The binder covers a patch on a YceI family protein from Dyadobacter, made up of a helix rich in charged side chains, the neighbouring strands, and loops that present hydrophobic groups. The binder itself is a 76-residue miniprotein with three helices.

Target sequence: MIKYLFFAICIFTPGILTAQTWNVQSTNISFQASMFGADVDGTFKGFKGSVIFDPLHPESASISGSVDAATLTTGNSLRDRHLKEKEQFFEAIKYPRITMKSTKIEKAATGYTGTFDLTLKTVTKSVKIPFTFLKTGSNAIIKANVEINRKDWKFGGNPIGMSDKVKLNFELNLSPVNL

Starting binder: GESEEEKEEKEAVKEFKKEFKKLKKKFEKLKKEGASKEELEKVKNEIRELFRKAPVDPLEPTYQKVAKEFAEILKQ

Co-folded model of the target and the binder:
């Protein structure tokens, strides 16, 4: 005689918790590297990515993106060529994309903290990035500033006077997909 | 033969070295004349700007030699 043990099946109807997808309308992605305490500023273009983010449910978020290493500019064409071509730097033909992919997003005291896998050439390292999400009408802006140690990506060699620390700045201007 | 890019790189190194030597002479002259720390710091800042602007591979051997010389100036 087979006895059936019935557990009450709790059917979880997902509520109206819908992850919001955003179009990235424009970006400002920049860095500052230092030579003897004087900053060299650089920018990247060619953003491609996915932004799925609901400010009320950050744990369900997924943010990923990449930039085109060949779009690098520091305002000097010979320096830009060195940065894009030399082995210690980007090697932009061999490694055309610099990528970031979230592994965890959580609410913080002010704004959010995202844990991202940042891939530069052959090295991927986890970076914790505090960021803000500001809604402006139906649109939104993500802003982030973070300092990294370039040596963690084996980037740039050991030239005398070059700082190991590099400041990164991100601005993503967003519009909602479903409007 | 040497590519146009290699010629451009060599010229950039040459100009960088030339400008550094000029500023180093300015620093040494002011130091001999007993210039203030503030005046010497102005020359150090001119050299920092030279390094910031120079379109030279920072691992290039001449650049590294010049960077070592500047590191010594910064201690003064």
């Amino acid at each position: 005689m087979i006895k059936y043990l019935f557990f009450a099946i709790c059917i979880f109807t997902p509520g109206i918790l819908t992850a919001q997808t955003w179009n990235v309308q424009s970006t400002n992605i920049s860095f500052q590297a230092s030579m003897f305490g004087a900053d060299v500023d650089g920018t990247f273009k060619g953003f491609k990515g996915s932004v799925i983010f609901d400010p009320l449910h950050p744990e369900s978020a997924s943010i990923s993106g990449s930039v085109d290493a060949a779009t690098l500019t520091t305002g000097n064409s010979l320096r830009d060529r060195h940065l894009k071509e030399k082995e210690q730097f980007f090697e932009a033909i061999k490694y055309p994309r610099i990528t970031m992919k979230s592994t965890k997003i959580e609410k913080a005291a002010t704004g959010y903290t995202g844990t991202f896998d940042l891939t530069l050439k052959t090295v991927t390292k986890s970076v914790k990035i505090p960021f803000t999400f500001l809604k402006t009408g139906s649109n939104a802006i993500i802003k982030a500033n973070v300092e990294i140690n370039r040596k963690d990506w084996k980037f740039g060699g050991n030239p005398i006077g070059m700082s190991d620390k590099v400041k990164l700045n991100f601005e993503l201007n967003l519009s909602p997909v479903n409007l | 033969g040497e590519s146009e890019e290699e010629k451009e790189e060599k010229e950039a190194v040459k100009e960088f070295k030339k400008e550094f030597k000029k500023l180093k002479k300015k620093f040494e002259k002011l130091k001999k004349e007993g210039a203030s720390k503030e005046e010497l710091e102005k020359v150090k800042n001119e050299i920092r700007e030279l390094f910031r602007k120079a379109p030279v591979d920072p691992l290039e051997p001449t650049y590294q030699k010049v960077a070592k010389e500047f590191a010594e100036i910064l201690k003064q």

The structures and binding effects described here may be plausible, but all are computed and none is measured.

The binder's first helix faces Leu78, Arg81 and His82 on the target's helix. Its second and third helices flank the target's Phe36, and the third also reaches Met35, Pro159 and Ile160. The connecting loop runs across the middle of the site. Each trial makes a pair of mutations in the parent sequence, meaning the best design up to that point, and is compared with it.

## Trial 1: The connecting loop

A54S+L59N changes the binder's Ala54, which grazes the target's Arg79, and Leu59, which rests against Gln88 and Pro159. Is the pair harmful or helpful?

Helpful, according to the prediction, and both mutations enter the parent sequence. Ser54 still only grazes Arg79. Asn59 keeps the leucine's contacts and adds a hydrogen bond to the backbone of the target's Gly156. Nearby, the binder's Pro55 gains a backbone hydrogen bond to His82, and Asp57 shifts from Lys86 toward that histidine. A small amide probably suits the exposed backbone of the target's loop, although the serine may share the credit.

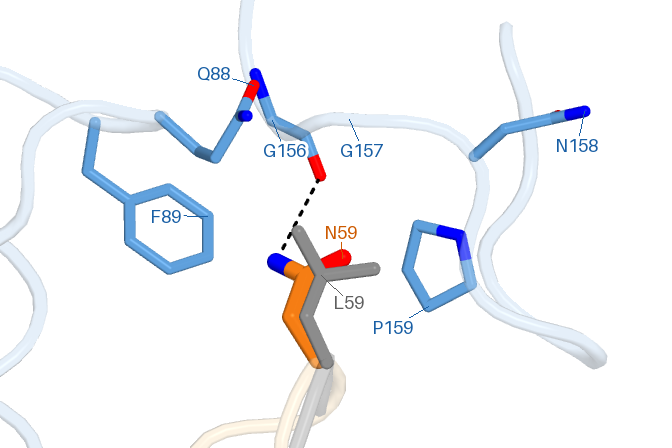
L59N beside the target's Gln88, Gly156 and Pro159, with the old side chain gray, the new one orange and target residues blue. Dashes in these pictures mark polar contacts in a single prediction; some don't hold up in repeat predictions, and the text doesn't count them.

## Trial 2: Positions 53 and 67

In K53M+A67L, the binder's Lys53 starts at the fringe of the target's Arg79, while Ala67 sits against Phe36 and Ile160. Is this likely to hurt the interaction?

Yes, the predicted damage is large, and the parent stays. Met53 remains peripheral, and Leu67 touches the same residues as the alanine. The binder's Tyr63, however, loses Met35. The larger leucine may wedge the third helix out of position, though its effect is not isolated.

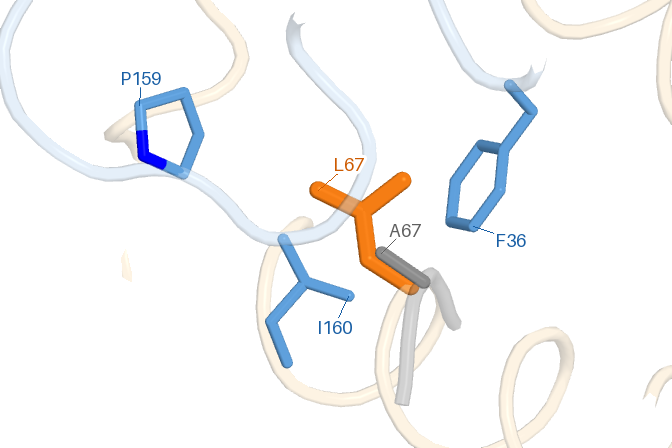
A67L with the target's Phe36, Pro159 and Ile160.

## Trial 3: Positions 52 and 55

R52E+P55I replaces the binder's Arg52, which lies over the target's Ala38 and Asp39, and Pro55, which touches Leu78 and bonds through its backbone to His82. Does affinity go up or down?

Predicted affinity goes sharply down. Glu52 keeps Ala38 and a backbone bond to Arg79 but leaves Asp39, perhaps repelled by the like charge. Ile55 touches Asn76 and Leu78 without the His82 bond. The binder's Asn59 also lets go of Gly156 and Pro159, suggesting that the disturbance spreads along the loop.

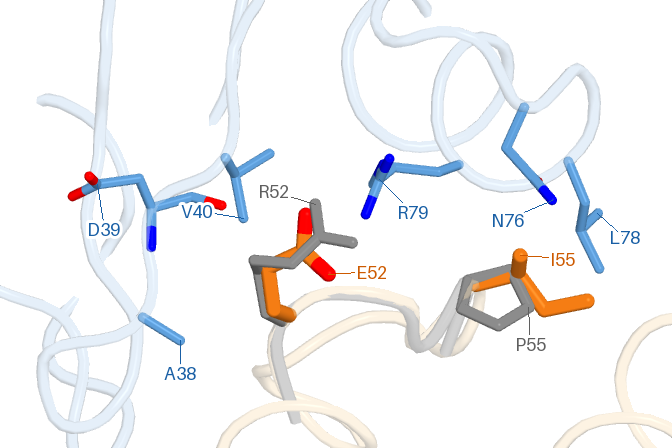
R52E+P55I among the target's Ala38, Asp39, Asn76, Leu78 and Arg79.

## Trial 4: The third helix

Y63W+L74G alters the binder's Tyr63, which meets the target's Met35, and Leu74, which meets Phe36. Would it help or hurt?

It is predicted to hurt. Trp63 still reaches Met35, but Gly74 has no lasting contact, and the binder's Asp57 loses a backbone hydrogen bond to His82. Glycine removes cover from Phe36 and tends to loosen helices, which could explain the loss. The bulkier tryptophan may also contribute.

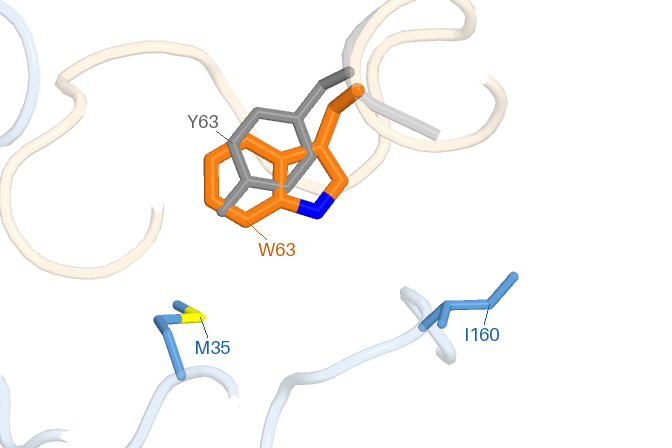
Y63W near the target's Met35 and Ile160.

## Trial 5: Positions 9 and 59

E9Y+N59E exchanges the binder's Glu9, hydrogen-bonded to the target's His82, and Asn59, which touches Gln88 and Pro159 and bonds to Gly156. Is the exchange harmful or helpful?

Harmful, the modelling suggests. Tyr9 leans on His82 without a hydrogen bond, and Glu59 retains only Gln88. The salt bridge from the binder's Glu8 to Arg81 also disappears. Unlike asparagine, a charged glutamate cannot donate a hydrogen bond to a backbone carbonyl, so both mutations plausibly give up well-matched polar contacts.

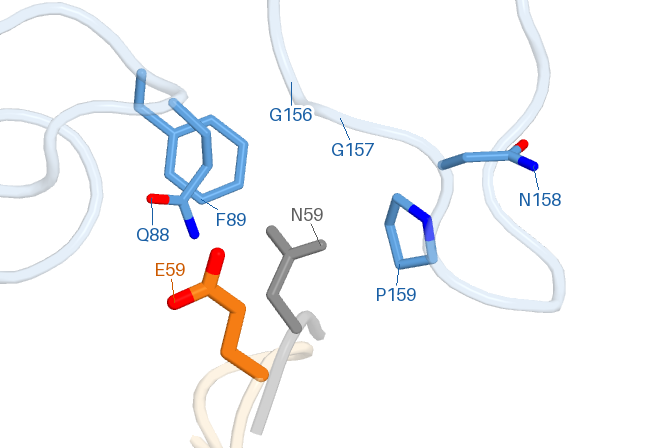
N59E beside the target's Gln88, Gly156 and Pro159.

## Trial 6: Positions 55 and 63

P55D+Y63K puts charges in place of the binder's Pro55, next to the target's Leu78 and His82, and Tyr63, next to Met35. Should we expect the interaction to suffer?

Yes, the prediction is worse than for the parent. Asp55 keeps the backbone bond to His82 and touches Asn76, Leu78 and Arg79, while Lys63 makes no stable contact. Losing the ring against Met35 is one likely cost, and losing proline's rigidity is another.

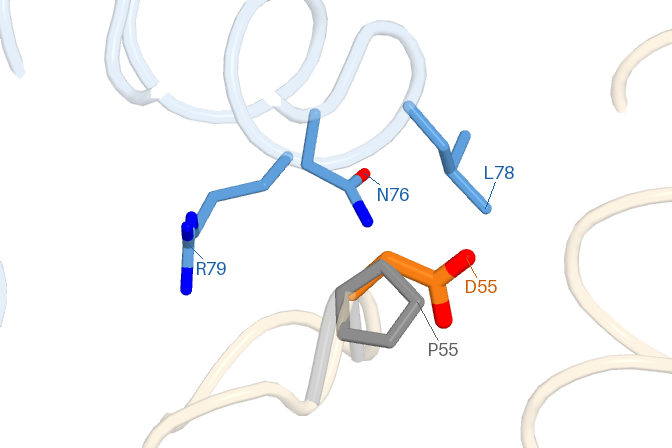
P55D with the target's Asn76, Leu78 and Arg79.

## Trial 7: Positions 51 and 64

F51D+Q64V replaces the binder's Phe51, which lies against the target's Phe36, and Gln64, which touches Pro159 and hydrogen-bonds to the backbone of Ile160. Which way does this push affinity?

Far down, by the prediction, and the binder can no longer be placed reliably on the target. With no trustworthy contacts to inspect, we can only infer the cause. Aspartate puts a charge where aromatic rings met, and valine's side chain cannot form the glutamine's hydrogen bond.

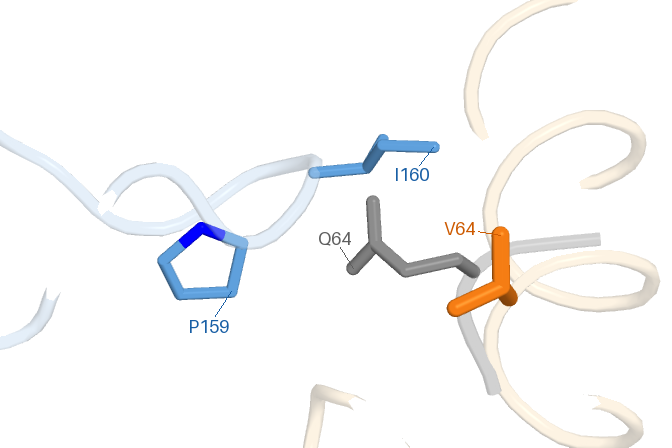
Q64V with the target's Pro159 and Ile160.

## Trial 8: Positions 8 and 68

In E8Y+K68R, the binder's Glu8 begins against the target's Leu78, salt-bridged to Arg81, and Lys68 lies along Ile160. Would these mutations help or hurt?

They are expected to hurt. Tyr8 keeps Leu78 but cannot form the salt bridge, whereas Arg68 touches Ile160 as the lysine does. The missing charge pair is the more apparent explanation, though the arginine is not tested alone.

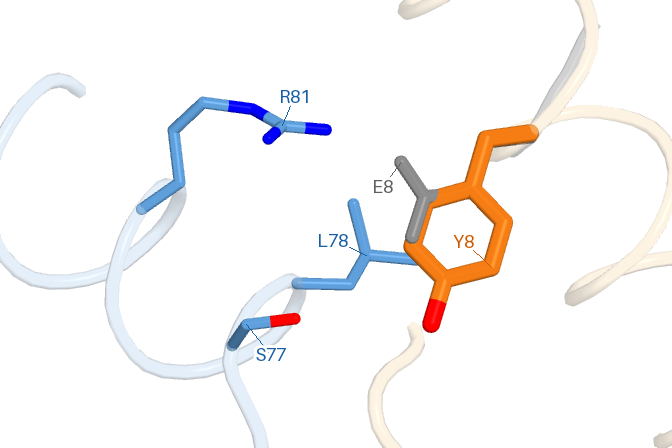
E8Y near the target's Ser77, Leu78 and Arg81.

## Trial 9: Positions 5 and 51

E5M+F51Y changes the binder's Glu5, which touches the target's Arg81 but lies close to the like-charged Glu85, and Phe51, beside Phe36. Is this harmful or helpful?

Apparently harmful, in the computed comparison. Met5 moves to His82, and Tyr51 touches both Met35 and Phe36. The binder's Asp57 gains a salt bridge to Lys86, but Pro58 trades Met162 for Met35, and Tyr63 loses Met35. The added hydroxyl may unsettle this hydrophobic cluster, outweighing any relief of charge repulsion.

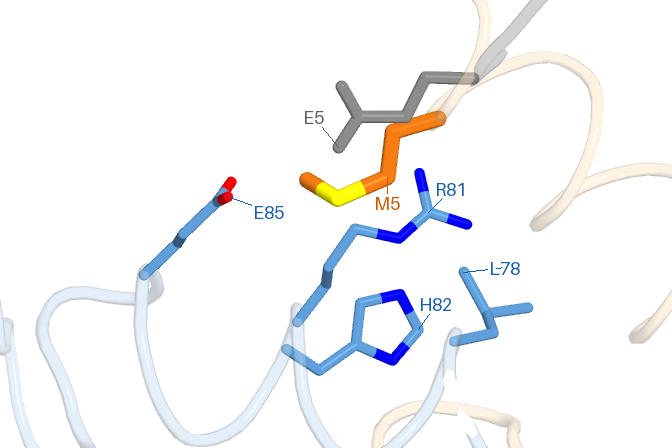
E5M among the target's Leu78, Arg81, His82 and Glu85.

## Trial 10: Positions 8 and 64

E8W+Q64M removes the binder's Glu8, partner of the target's Leu78 and Arg81, and Gln64, partner of Pro159 and the Ile160 backbone. Is the interaction likely to weaken?

Yes, and the predicted loss is large. Trp8 spreads over Ser77, Leu78 and Arg81 with no salt bridge, while Met64 only brushes Asn158 and Ile160. Extra hydrophobic surface seems a poor replacement for specific polar bonds here.

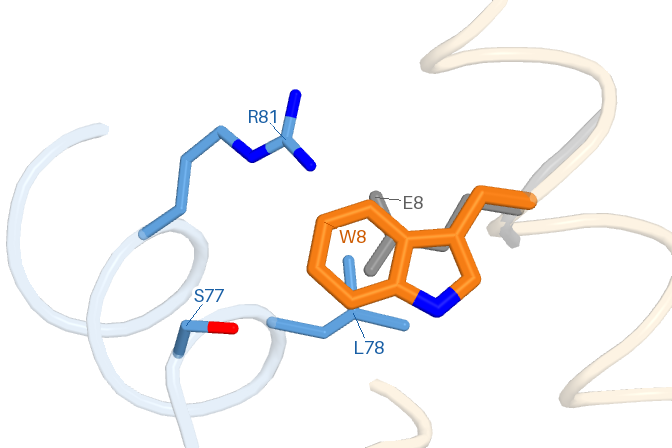
E8W against the target's Ser77, Leu78 and Arg81.

## Trial 11: Positions 55 and 57

P55N+D57S alters the binder's Pro55, which touches the target's Leu78, and Asp57, which touches His82. Both also bond to His82 through their backbones. Does affinity rise or fall?

It is predicted to fall steeply. Asn55 preserves the proline's contacts, while Ser57 touches His82 without the bond. Farther along the binder, Asn59 loses its bond to Gly156, and Gln64 loses Pro159 and its bond to Ile160. The original pair may hold the loop in a shape that positions these later residues.

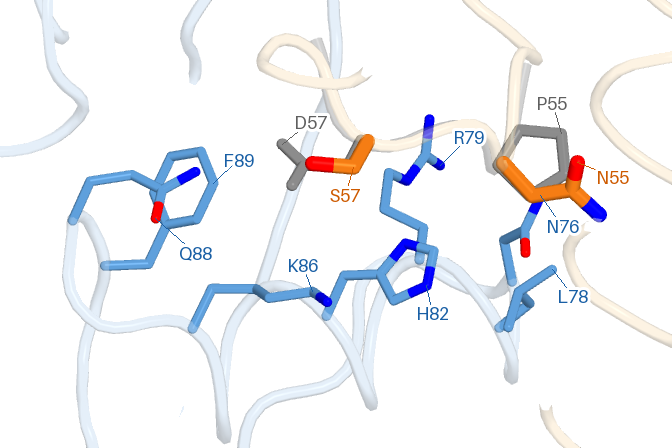
P55N+D57S with the target's Leu78, Arg79, His82, Lys86 and Gln88.

## Trial 12: Positions 54 and 55

S54Y+P55T replaces the binder's Ser54, at the edge of the target's Arg79, and Pro55, beside Leu78 and His82. Would that help or hurt?

Hurt, in the model. Tyr54 gains nothing from its size, and Thr55 touches Asn76 and Leu78 but loses the His82 bond. The binder's Asn59 and Gln64 both leave Pro159, and Tyr63 takes over the Ile160 backbone bond from Gln64. Again, a loop without this proline may sit differently.

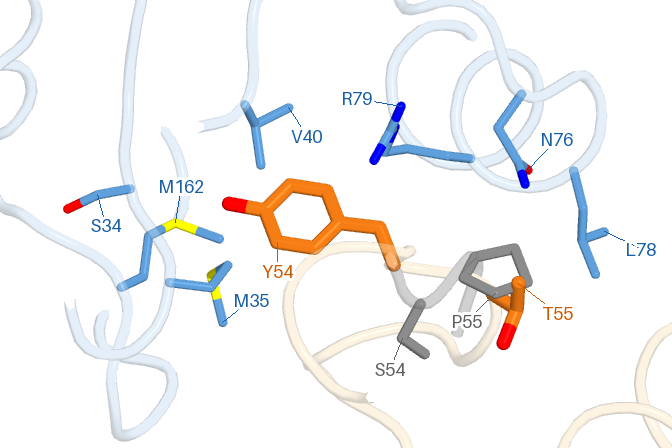
S54Y+P55T near the target's Met35, Asn76, Leu78 and Arg79.

## Trial 13: Positions 5 and 74

E5Y+L74K changes the binder's Glu5, near the target's Arg81 and Glu85, and Leu74, against Phe36. Is the pair harmful or helpful?

Neither, as far as the prediction can tell, so the parent stays. Tyr5 touches Leu78 and Arg81 and hydrogen-bonds to His82. Lys74 keeps Phe36, presumably through the hydrocarbon part of its side chain. The binder's Asp57 swaps its His82 bond for a salt bridge to Lys86, while Glu8 loses its bridge to Arg81. Gains and losses may cancel.

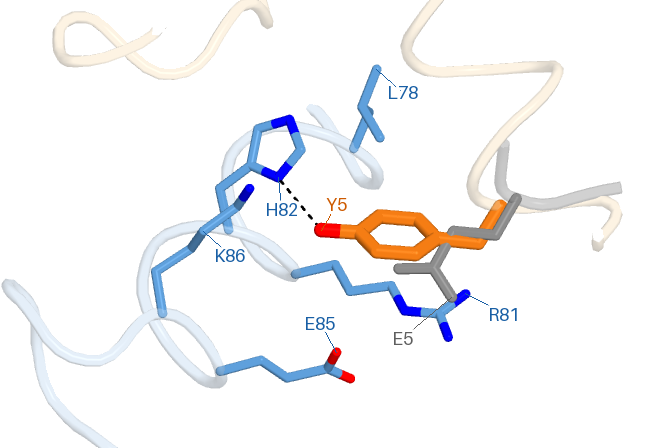
E5Y among the target's Leu78, Arg81, His82 and Glu85.

## Trial 14: Positions 9 and 63

E9D+Y63F shortens the binder's Glu9, hydrogen-bonded to the target's His82, and removes the hydroxyl from Tyr63, beside Met35. Is this likely to hurt the interaction?

No, it is predicted to help, and both mutations join the parent sequence. Asp9 keeps the His82 bond and adds a salt bridge to Arg81. Phe63 stays on Met35, now joined by the binder's Phe51, while Pro55 gains Arg79 and Asp57 regains Lys86. The shorter acid may be better placed, and the plain ring may suit its hydrophobic neighbour, but their shares cannot be separated.

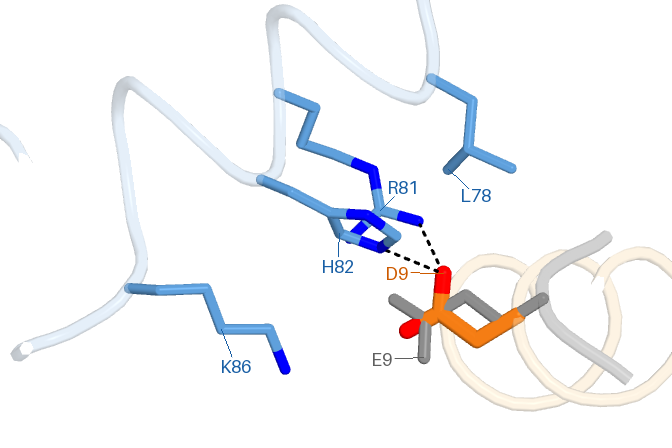
E9D with the target's Leu78, Arg81, His82 and Lys86.

## Trial 15: Positions 20 and 71

F20Y+A71K concerns the binder's Phe20 and Ala71, neither of which has a lasting contact with the target. Does affinity move up or down?

In neither direction, the prediction suggests, and the parent is kept. Tyr20 stays clear of the target and Lys71 merely skims Ile160, which probably explains why so little changes.

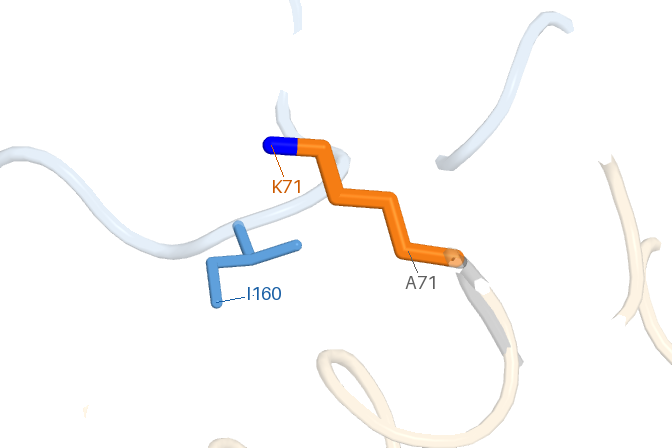
A71K near the target's Ile160.

## Trial 16: Positions 64 and 70

Q64P+F70E replaces the binder's Gln64, which touches the target's Pro159 and Ile160 and bonds to the latter's backbone, and Phe70, which lies against Phe36. Would this help or hurt?

It is predicted to hurt greatly, and no dependable binding arrangement emerges. Proline cannot make the glutamine's bond and may distort the third helix, while glutamate brings a charge to a hydrophobic contact. Either could be responsible.

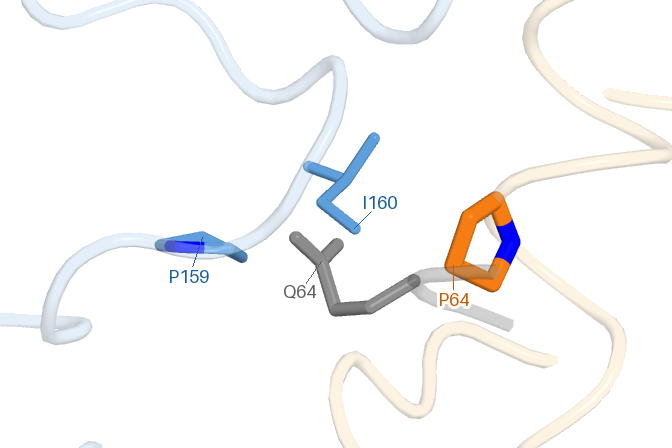
Q64P with the target's Pro159 and Ile160.

## What this target wants

The best design comes from trial 14 and carries E9D+A54S+L59N+Y63F. It is predicted to bind better than the starting binder, with a confidently modelled interface.

Final binder: GESEEEKEDKEAVKEFKKEFKKLKKKFEKLKKEGASKEELEKVKNEIRELFRKSPVDPNEPTFQKVAKEFAEILKQ

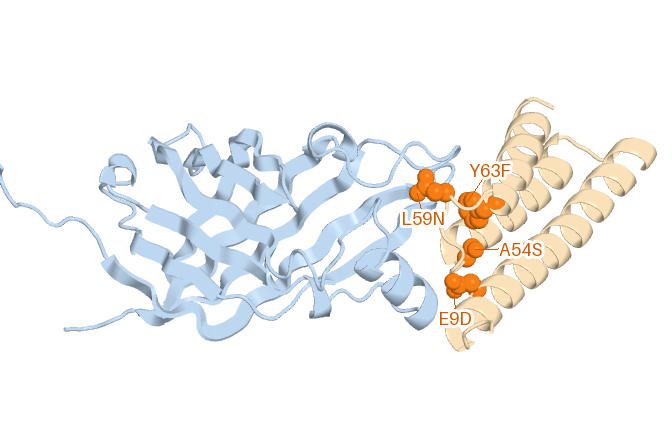
The final complex, with the target pale blue, the binder pale orange and side chains that differ from the start shown as orange spheres.

Because mutations come in pairs, each preference below is an inference. Around the target's Met35 and Phe36, the predictions favor hydrophobic cover: the binder's Phe51, Phe63 and Phe70, a small Ala67, and a side chain at 74 long enough to reach Phe36. Facing the target's Arg81 and His82, they favor acids at binder positions 8 and 9, with aspartate at 9. Along the target's loop from Gly156 to Ile160, they favor the amides Asn59 and Gln64, which hydrogen-bond to its backbone.

Between these regions, the predictions favor keeping the binder's Arg52 over Asp39, and Pro55 and Asp57 beside His82. The binder's Arg48 and Pro58 also contact the target but remain untested, while positions 5, 20 and 71 tolerate some change. They argue against acids at 51, 52 or 70, aromatics at 8 or 9, a bulkier residue at 67, glycine at 74, and the replacements tried for Pro55 and Gln64, all of which appear only in designs that fare worse than their parent.